# Substitution trials on a minibinder for a nuclear transport factor 2 family protein

The target was a bacterial nuclear transport factor 2 family protein.

Target sequence: MNSKIVEEFFGHMSSGNIDGALSLLHEDHVGHDMGTGAVMKGLEENRADMENWTNTFSKMKVEALNHIESGNTVVTELKMTGVNTGDLQQPDGSKIPATGKSVEMNACQVAEFENGKMTKSTQYYNMMTMMAQLGLMPE

Starting binder sequence: MMTKKEELVEEARRLAKEAVKKHGKKEPKLRGVYNLMINSLAHQGTEEEIEELIEKIKKVIEKN

The predicted pose of the binder on its target:
Amino acid sequence: MNSKIVEEFFGHMSSGNIDGALSLLHEDHVGHDMGTGAVMKGLEENRADMENWTNTFSKMKVEALNHIESGNTVVTELKMTGVNTGDLQQPDGSKIPATGKSVEMNACQVAEFENGKMTKSTQYYNMMTMMAQLGLMPE
Amino acid sequence: MMTKKEELVEEARRLAKEAVKKHGKKEPKLRGVYNLMINSLAHQGTEEEIEELIEKIKKVIEKN
Repeated sequence: MNSKIVEEFFGHMSSGNIDGALSLLHEDHVGHDMGTGAVMKGLEENRADMENWTNTFSKMKVEALNHIESGNTVVTELKMTGVNTGDLQQPDGSKIPATGKSVEMNACQVAEFENGKMTKSTQYYNMMTMMAQLGLMPE
Repeated sequence: MMTKKEELVEEARRLAKEAVKKHGKKEPKLRGVYNLMINSLAHQGTEEEIEELIEKIKKVIEKN
């Protein structure tokens, strides 16, 4: 079942095993981050995105709360926790210094599969909630 | 023709650049924080949320 592959992917992300996580992606994988609007095409861009997450958050855990699988689609409700010990790197080269604060985020991932490889993933989560937890919201 | 939301996003970006120009040396994270907020709201926010951000940025611009 493809939901078990999603569990394996989360386990790799939670252990910082980027190579393991990438091995589950189709070579033409497209990732969509709906919190930031970023789109990552292919393994190189998706690797950079995974590295950014794992560098930004130490002790990162991605826990599947529920899977709904239909055909080649898996929808997963999840909780992500971690500690912001790394700078938040922006695409324009700006950085937000690490805050030392913890996050606990609920999210939804929609993953599409082909022959046991993930071809597309989309993550829905509230970036404003994350920024508030990090103490980054302007007053 | 731009939508109202797209116009609000562009206004927020312009004001954010002005705030960063004025306060960015004292508050080095300001550019990154505004970029992240505006990009997120452009994608998943409402017009009201963007209008609220605009008003907050204006207040920052007004500070000494």

All structures and binding outcomes here were predicted by computation, and none was measured.

## Trial 1: R31K/L36F

Both substitutions fell in helix 2 of the starting binder, the first baseline. R31 formed a salt bridge with target D92 and lay against S94, while L36 rested on target M127 and M131. Predicted affinity was much lower. The variant could not be placed reliably, so its contacts were unknown. Lysine's shorter reach or phenylalanine's rigid ring could have been responsible.

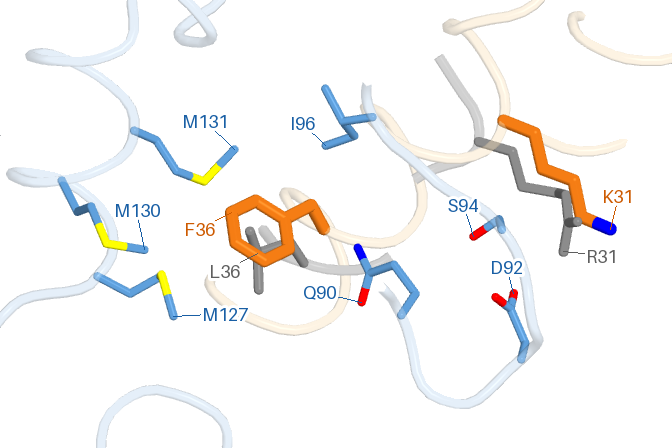
L36F and R31K are shown near target D92, S94, M127 and M131, with old side chains gray, new ones orange and target residues blue. Dashes in these pictures mark polar contacts in a single prediction; only those that persist from model to model count as bonds in the text.

## Trial 2: L36P

Proline replaced binder L36, the leucine against target M127 and M131. This was expected to reduce affinity sharply, and no dependable binding mode emerged. Proline lacks the backbone NH needed for helical hydrogen bonding, so it probably distorted helix 2 as well as removing a hydrophobic contact.

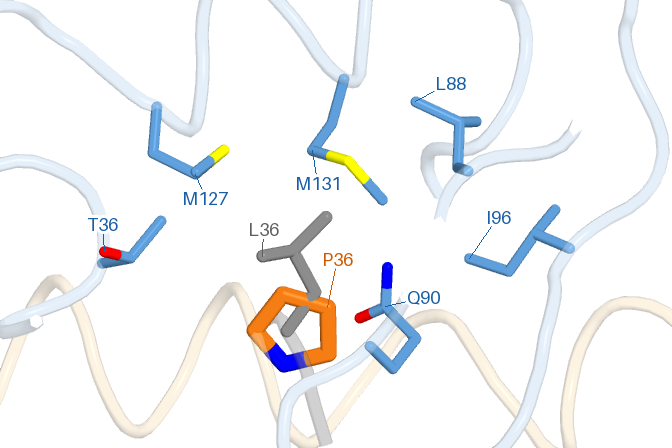
L36P is shown with target T36, L88, Q90, I96, M127 and M131.

## Trial 3: S40Q/H43N/Q44N

Further along helix 2, S40 hydrogen-bonded to the target's G35 backbone and touched M127, H43 lay on target G37, and Q44 bonded to the backbone of target M34, Y125 and M127. Replacing all three lowered predicted affinity and left the binder's position uncertain. Bonds to a backbone depend on side-chain reach, so lengthening residue 40 or shortening residue 44 may have broken them.

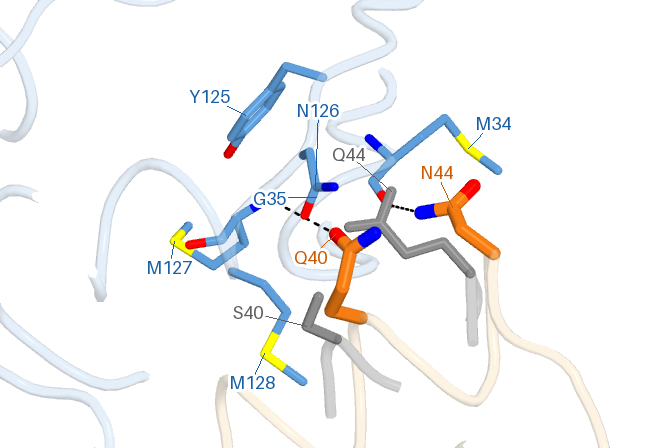
S40Q and Q44N appear beside target M34, G35, Y125 and M127.

## Trial 4: E7K

This substitution reversed the charge of E7, a helix 1 residue with no lasting target contact. Predicted affinity was essentially unchanged, and the baseline stayed. K7 made no lasting contact either, and probably sat too far from the target for its charge to matter.

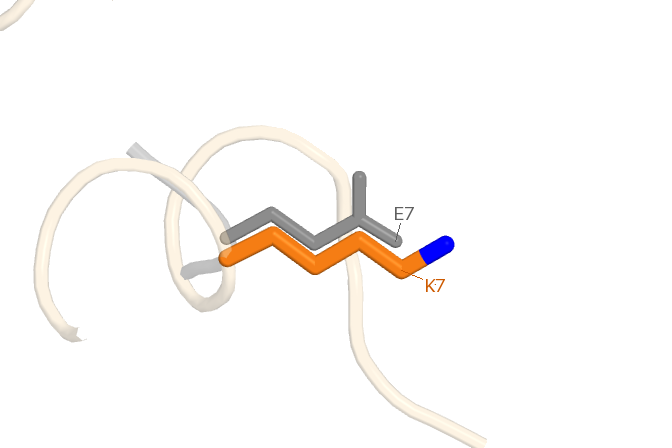
E7K is shown with no target residue close enough to be drawn.

## Trial 5: S40T/H43K

Threonine replaced binder S40, which bonded to the target's G35 backbone and touched M127, and lysine replaced H43, the neighbor of target G37. The pair was expected to reduce affinity. No reliable complex was obtained. Threonine kept a hydroxyl, but its extra methyl may have crowded the site; alternatively, lysine's charge may have lacked a partner.

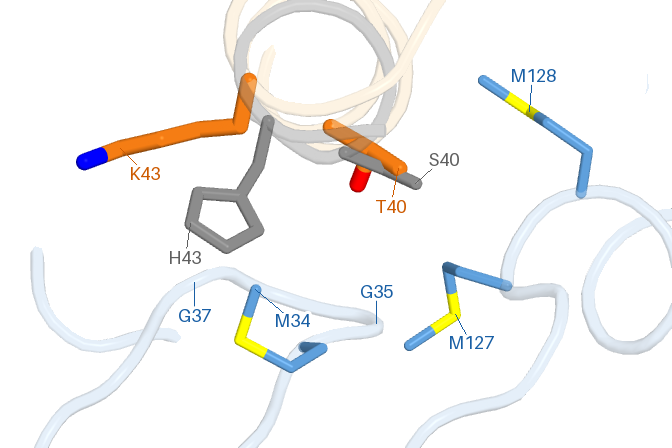
S40T and H43K are drawn with target M34, G35, G37 and M127.

## Trial 6: K29E/L36R

In helix 2, K29 only brushed target I96, P97, G135 and L136, while L36 sat on target M127 and M131. With glutamate and arginine in their places, predicted affinity fell steeply. The binder had no trustworthy placement to explain why. The cause could have been the charge reversal at 29, a poor fit for arginine in this sequence, or both.

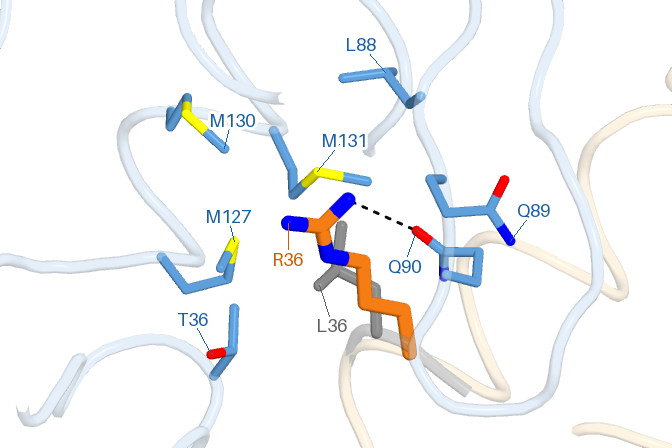
L36R is shown among target L88, Q89, Q90, M127 and M131.

## Trial 7: R31N

Asparagine replaced binder R31, which paired with target D92 and leaned on S94. Predicted affinity held about level, and the substitution was not kept. N31 lost the salt bridge and only grazed S94, but the binder backbone at G32 and L36 gained hydrogen bonds to target Q90. These plausibly offset the loss.

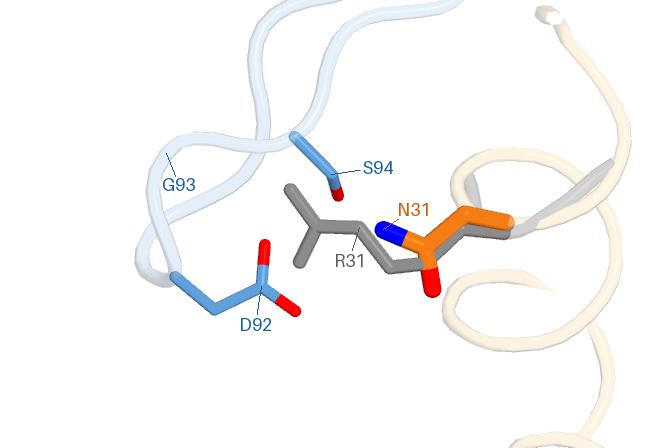
R31N appears next to target D92, G93 and S94.

## Trial 8: G32V

Binder G32, in helix 2, made only glancing contact with target Q90, S94 and I96. Valine there gave lower predicted affinity and no well-defined complex. The absence of a side chain probably let the helix approach the target closely, leaving little room for a branched residue.

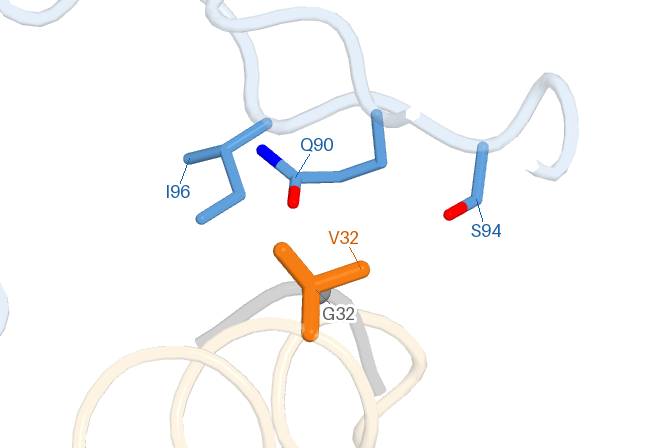
G32V is shown with target Q90, S94 and I96.

## Trial 9: N35T/E55K

N35 in helix 2 hydrogen-bonded to target D92, whereas E55 in helix 3 had no persistent target contact. The two substitutions were expected to enhance affinity, and the variant became the baseline.

T35 kept the bond and also nestled against target Q90 and D92. Binder L36 reached target I96, and binder K56 met target P138 and bonded to its backbone. K55 had no persistent contact, so threonine's combination of hydroxyl and methyl seemed the likelier cause, although an indirect effect through helix 3 remained possible.

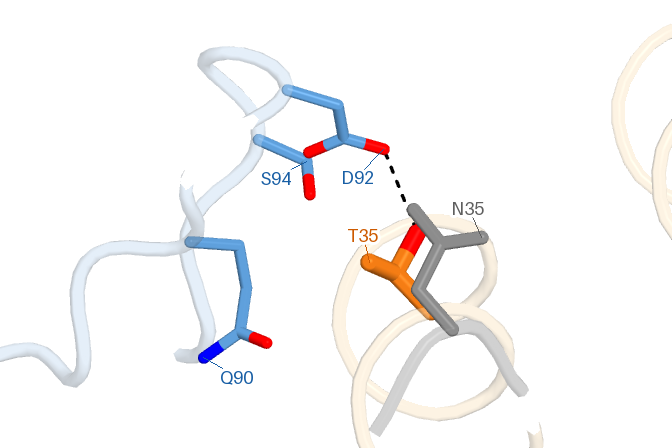
N35T is drawn beside target Q90, D92 and S94.

## Trial 10: R31E/S40E/L41K

Binder R31 held target D92 by a salt bridge and a backbone hydrogen bond, and touched S94. S40 engaged target G35 and M127, and L41 covered target M128. Predicted affinity was lower with the three substitutions.

E31 kept only the S94 contact, E40 lay on M127 and M128 without the G35 bond, and K41 scarcely reached M128. Despite gains elsewhere, binder Q44 lost its bonds to target Y125 and M127. An acid near D92 and new charges beside methionines were all plausible penalties.

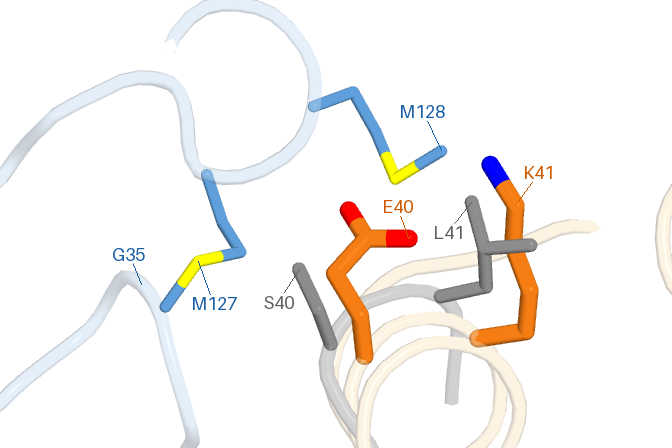
S40E and L41K are shown with target G35, M127 and M128.

## Trial 11: Y34V/S40D/Q44L

Binder Y34 only skimmed target P138, while S40 and Q44 bonded to the target backbone at G35 and at M34, Y125 and M127, respectively. These substitutions were expected to reduce affinity greatly, and the variant found no convincing position. Leucine's side chain cannot hydrogen-bond, and aspartate would bring charge beside target M127. Either may have unseated the helix, and Y34V could also have contributed.

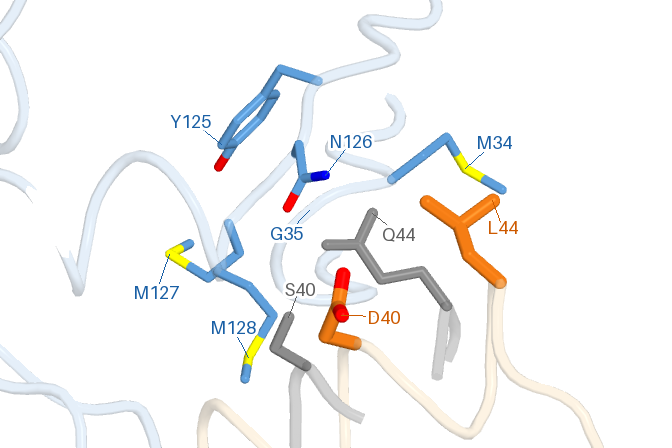
Q44L and S40D appear with target M34, G35, Y125 and M127.

## Trial 12: R31Y

Tyrosine replaced binder R31, the partner of target D92 and S94. The result was lower predicted affinity. Y31 hydrogen-bonded to D92 and touched S94, but made no salt bridge. Binder G32 gained a bond to target Q90, while T35 lost its hold on D92 and K56 its bond to target P138. Since R31N had given up the salt bridge at no evident cost, these secondary losses may have made the difference.

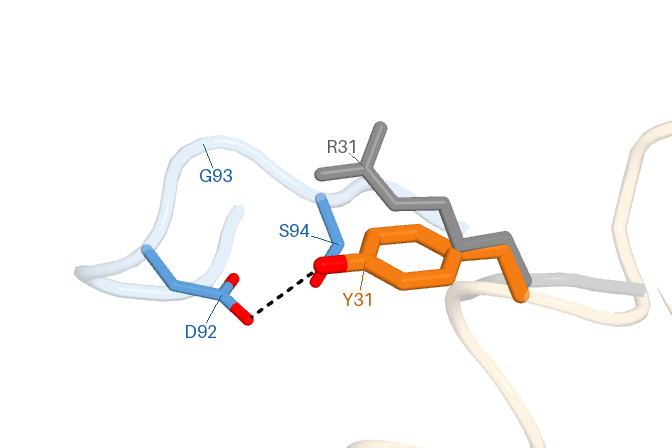
R31Y is shown beside target D92, G93 and S94.

## Trial 13: G32S/L36P

Binder G32 lightly touched target Q90, S94, K95 and I96, and L36 lay against target I96, M127 and M131. Predicted affinity dropped far below the baseline when they became serine and proline. No credible complex formed in the prediction. As in trial 2, proline probably disrupted the helix, which obscured any effect of serine.

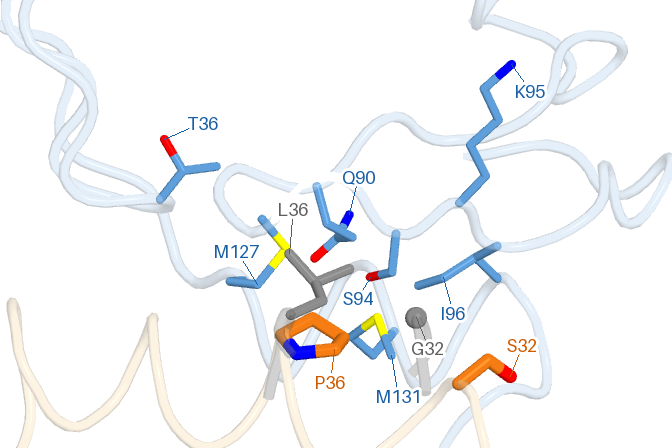
L36P and G32S are drawn near target Q90, S94, I96, M127 and M131.

## Trial 14: H43V

Valine replaced binder H43, which rested on target M34 and G37. Predicted affinity was much higher, and H43V joined the baseline. V43 touched the same two residues, and binder K56 lost its bond and packing with target P138, so the contacts alone did not explain the gain. A compact nonpolar side chain may have suited this methionine and glycine surface better than a polar ring.

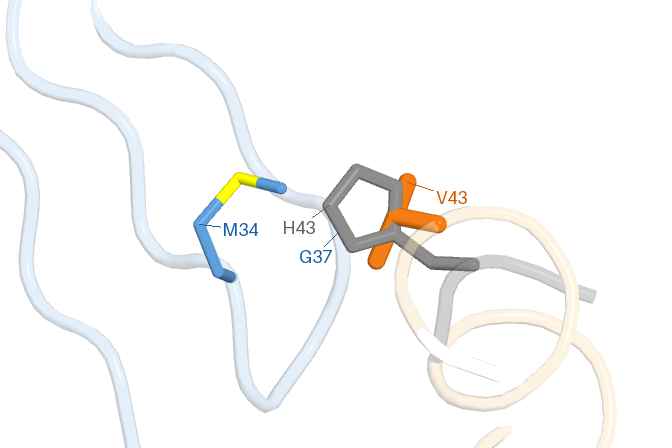
H43V is shown against target M34 and G37.

## Trial 15: R31K/V43L

Two conservative substitutions altered binder R31, which engaged target D92 and S94, and V43, which sat on target M34 and G37. Together they were expected to reduce affinity. L43 retained both neighbors, but K31 kept only S94. Lysine apparently could not reproduce the reach and bonding of arginine's guanidinium group, though leucine's extra bulk may also have mattered.

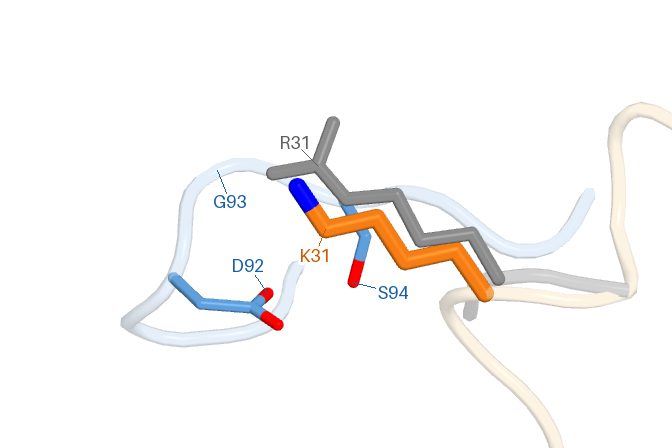
R31K appears with target D92, G93 and S94.

## Trial 16: R31N/L41F/K56G

Binder R31 gripped target D92 and touched S94, L41 lay on target M128, and K56 in helix 3 grazed target P138 and E139. The triple substitution had far lower predicted affinity.

N31 hardly reached S94, F41 stayed on M128, and G56 had no stable contact. Binder G32 gained a bond to target Q90, but T35 lost target D92 and M37 lost target M137. Releasing D92 from both 31 and 35 was a likely cost, and glycine may also have loosened helix 3.

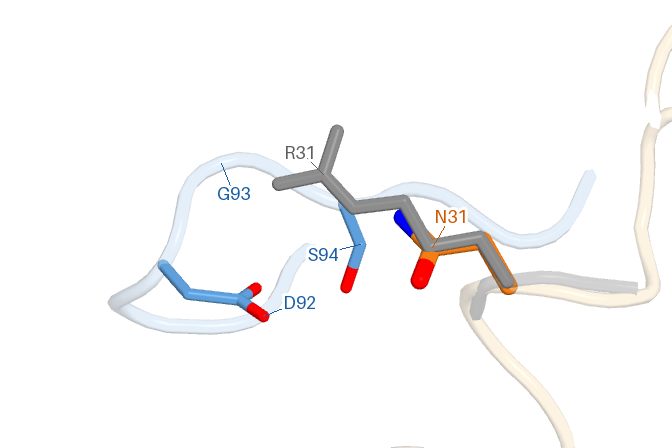
R31N is drawn near target D92, G93 and S94.

## Trial 17: L36Y

Tyrosine took the place of binder L36, on target M127 and M131. Predicted affinity went down. Y36 kept those contacts and added target T36, L88, Q90 and I96, while binder K29 and G32 also gained contacts. However, binder V33 lost target I96 and M37 lost target M137. The rigid ring may have shifted the helix, widening its own footprint at the expense of its hydrophobic neighbors.

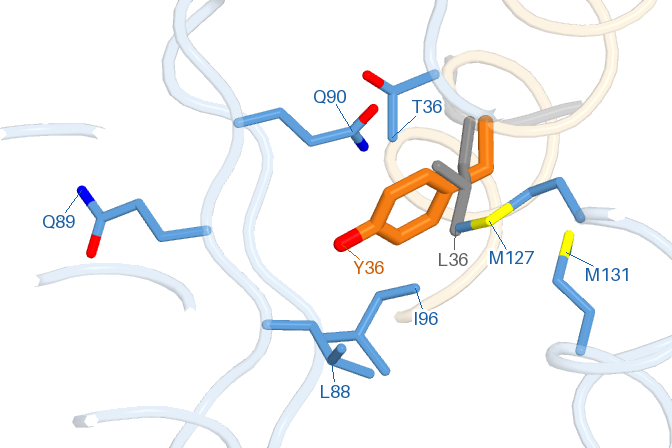
L36Y is shown among target T36, L88, Q90, I96, M127 and M131.

## Trial 18: R31K/N39D/Q44Y

Binder R31 engaged target D92 and S94, N39 brushed target T36, G37 and P91, and Q44 bonded to the backbone of target M34 and Y125. Changing all three was expected to reduce affinity severely.

K31 kept only S94, D39 settled on target T36, and Y44 held M34 but not Y125. Among other shifts, binder S40 lost its bond to target G35 and M37 lost target M137. Weakening polar anchors at both ends of helix 2 probably accounted for the size of the drop.

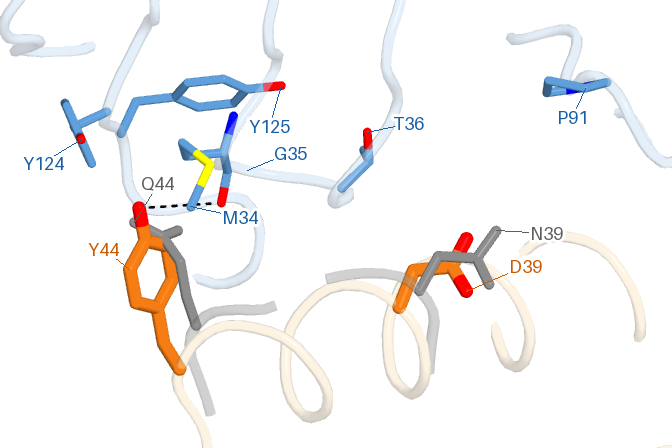
Q44Y and N39D appear beside target M34, G35, T36, P91 and Y125.

## Trial 19: V33I/L36R/E62A

Binder V33 touched target I96 and P138, L36 rested on target M127 and M131, and E62 in helix 3 had no sustained target contact. Predicted affinity was higher, and all three substitutions entered the baseline.

I33 added target M131 and L136. R36 kept both methionines, reached target L88 and Q90, and hydrogen-bonded to Q90 and the Q89 backbone. Binder K29 gained target P97, while A62 stayed uninvolved. Arginine's flexible stem probably stood in for leucine while its tip found polar partners. The contrast with trial 6 suggested that K29E had been the problem there, or that R36 depended on the other substitutions now present.

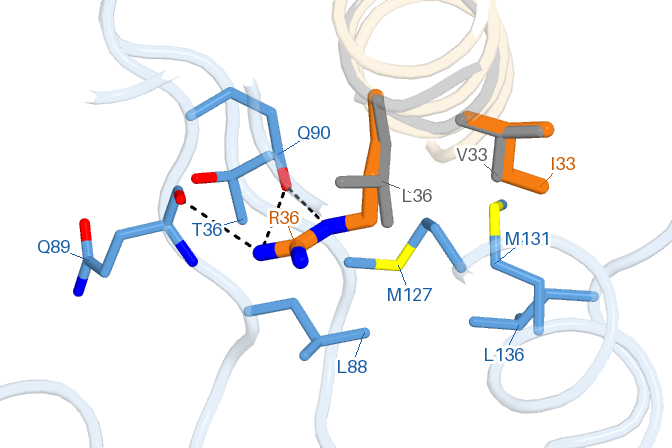
L36R and V33I are shown with target L88, Q89, Q90, M127, M131 and L136.

## Final design: V33I/N35T/L36R/H43V/E55K/E62A

The trial 19 variant was the best overall, with a confidently modelled interface and much higher predicted affinity than the start.

Final binder sequence: MMTKKEELVEEARRLAKEAVKKHGKKEPKLRGIYTRMINSLAVQGTEEEIEELIKKIKKVIAKN

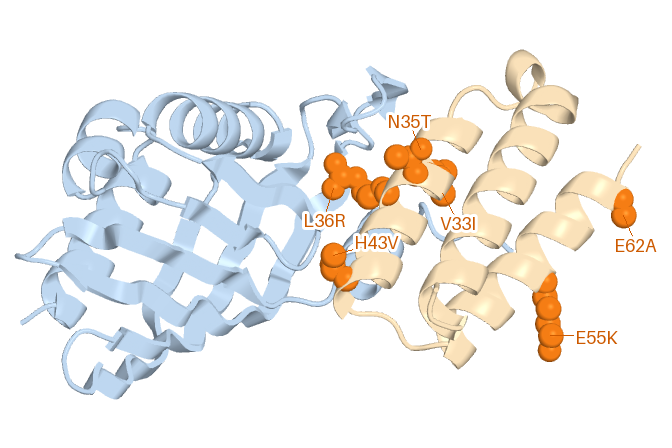
The whole final complex is shown with the target pale blue, the binder pale orange and side chains that differ from the start as orange spheres.

## What the predictions favored

Helix 2 carried the interface. The predictions favored a nonpolar center, with binder I33, M37 and L41 covering target I96, M128, M131 and L136 to P138, although M37 itself was never varied. Compact valine at 43, against target M34 and G37, gave the clearest single gain. Position 36 suited an aliphatic stretch over target M127 and M131, supplied by leucine or, in the final setting, arginine.

Polar anchors flanked this center. At one end, binder R31 and T35 held target D92. At the other, small S40 and longer Q44 bonded to the target backbone at G35, M34 and Y125.

The predictions disfavored proline or aromatic rings at binder position 36, valine in place of G32, and replacing R31 once T35 was present. Every variant that altered S40, L41 or Q44 also had lower predicted affinity, though those substitutions were only tried in combinations.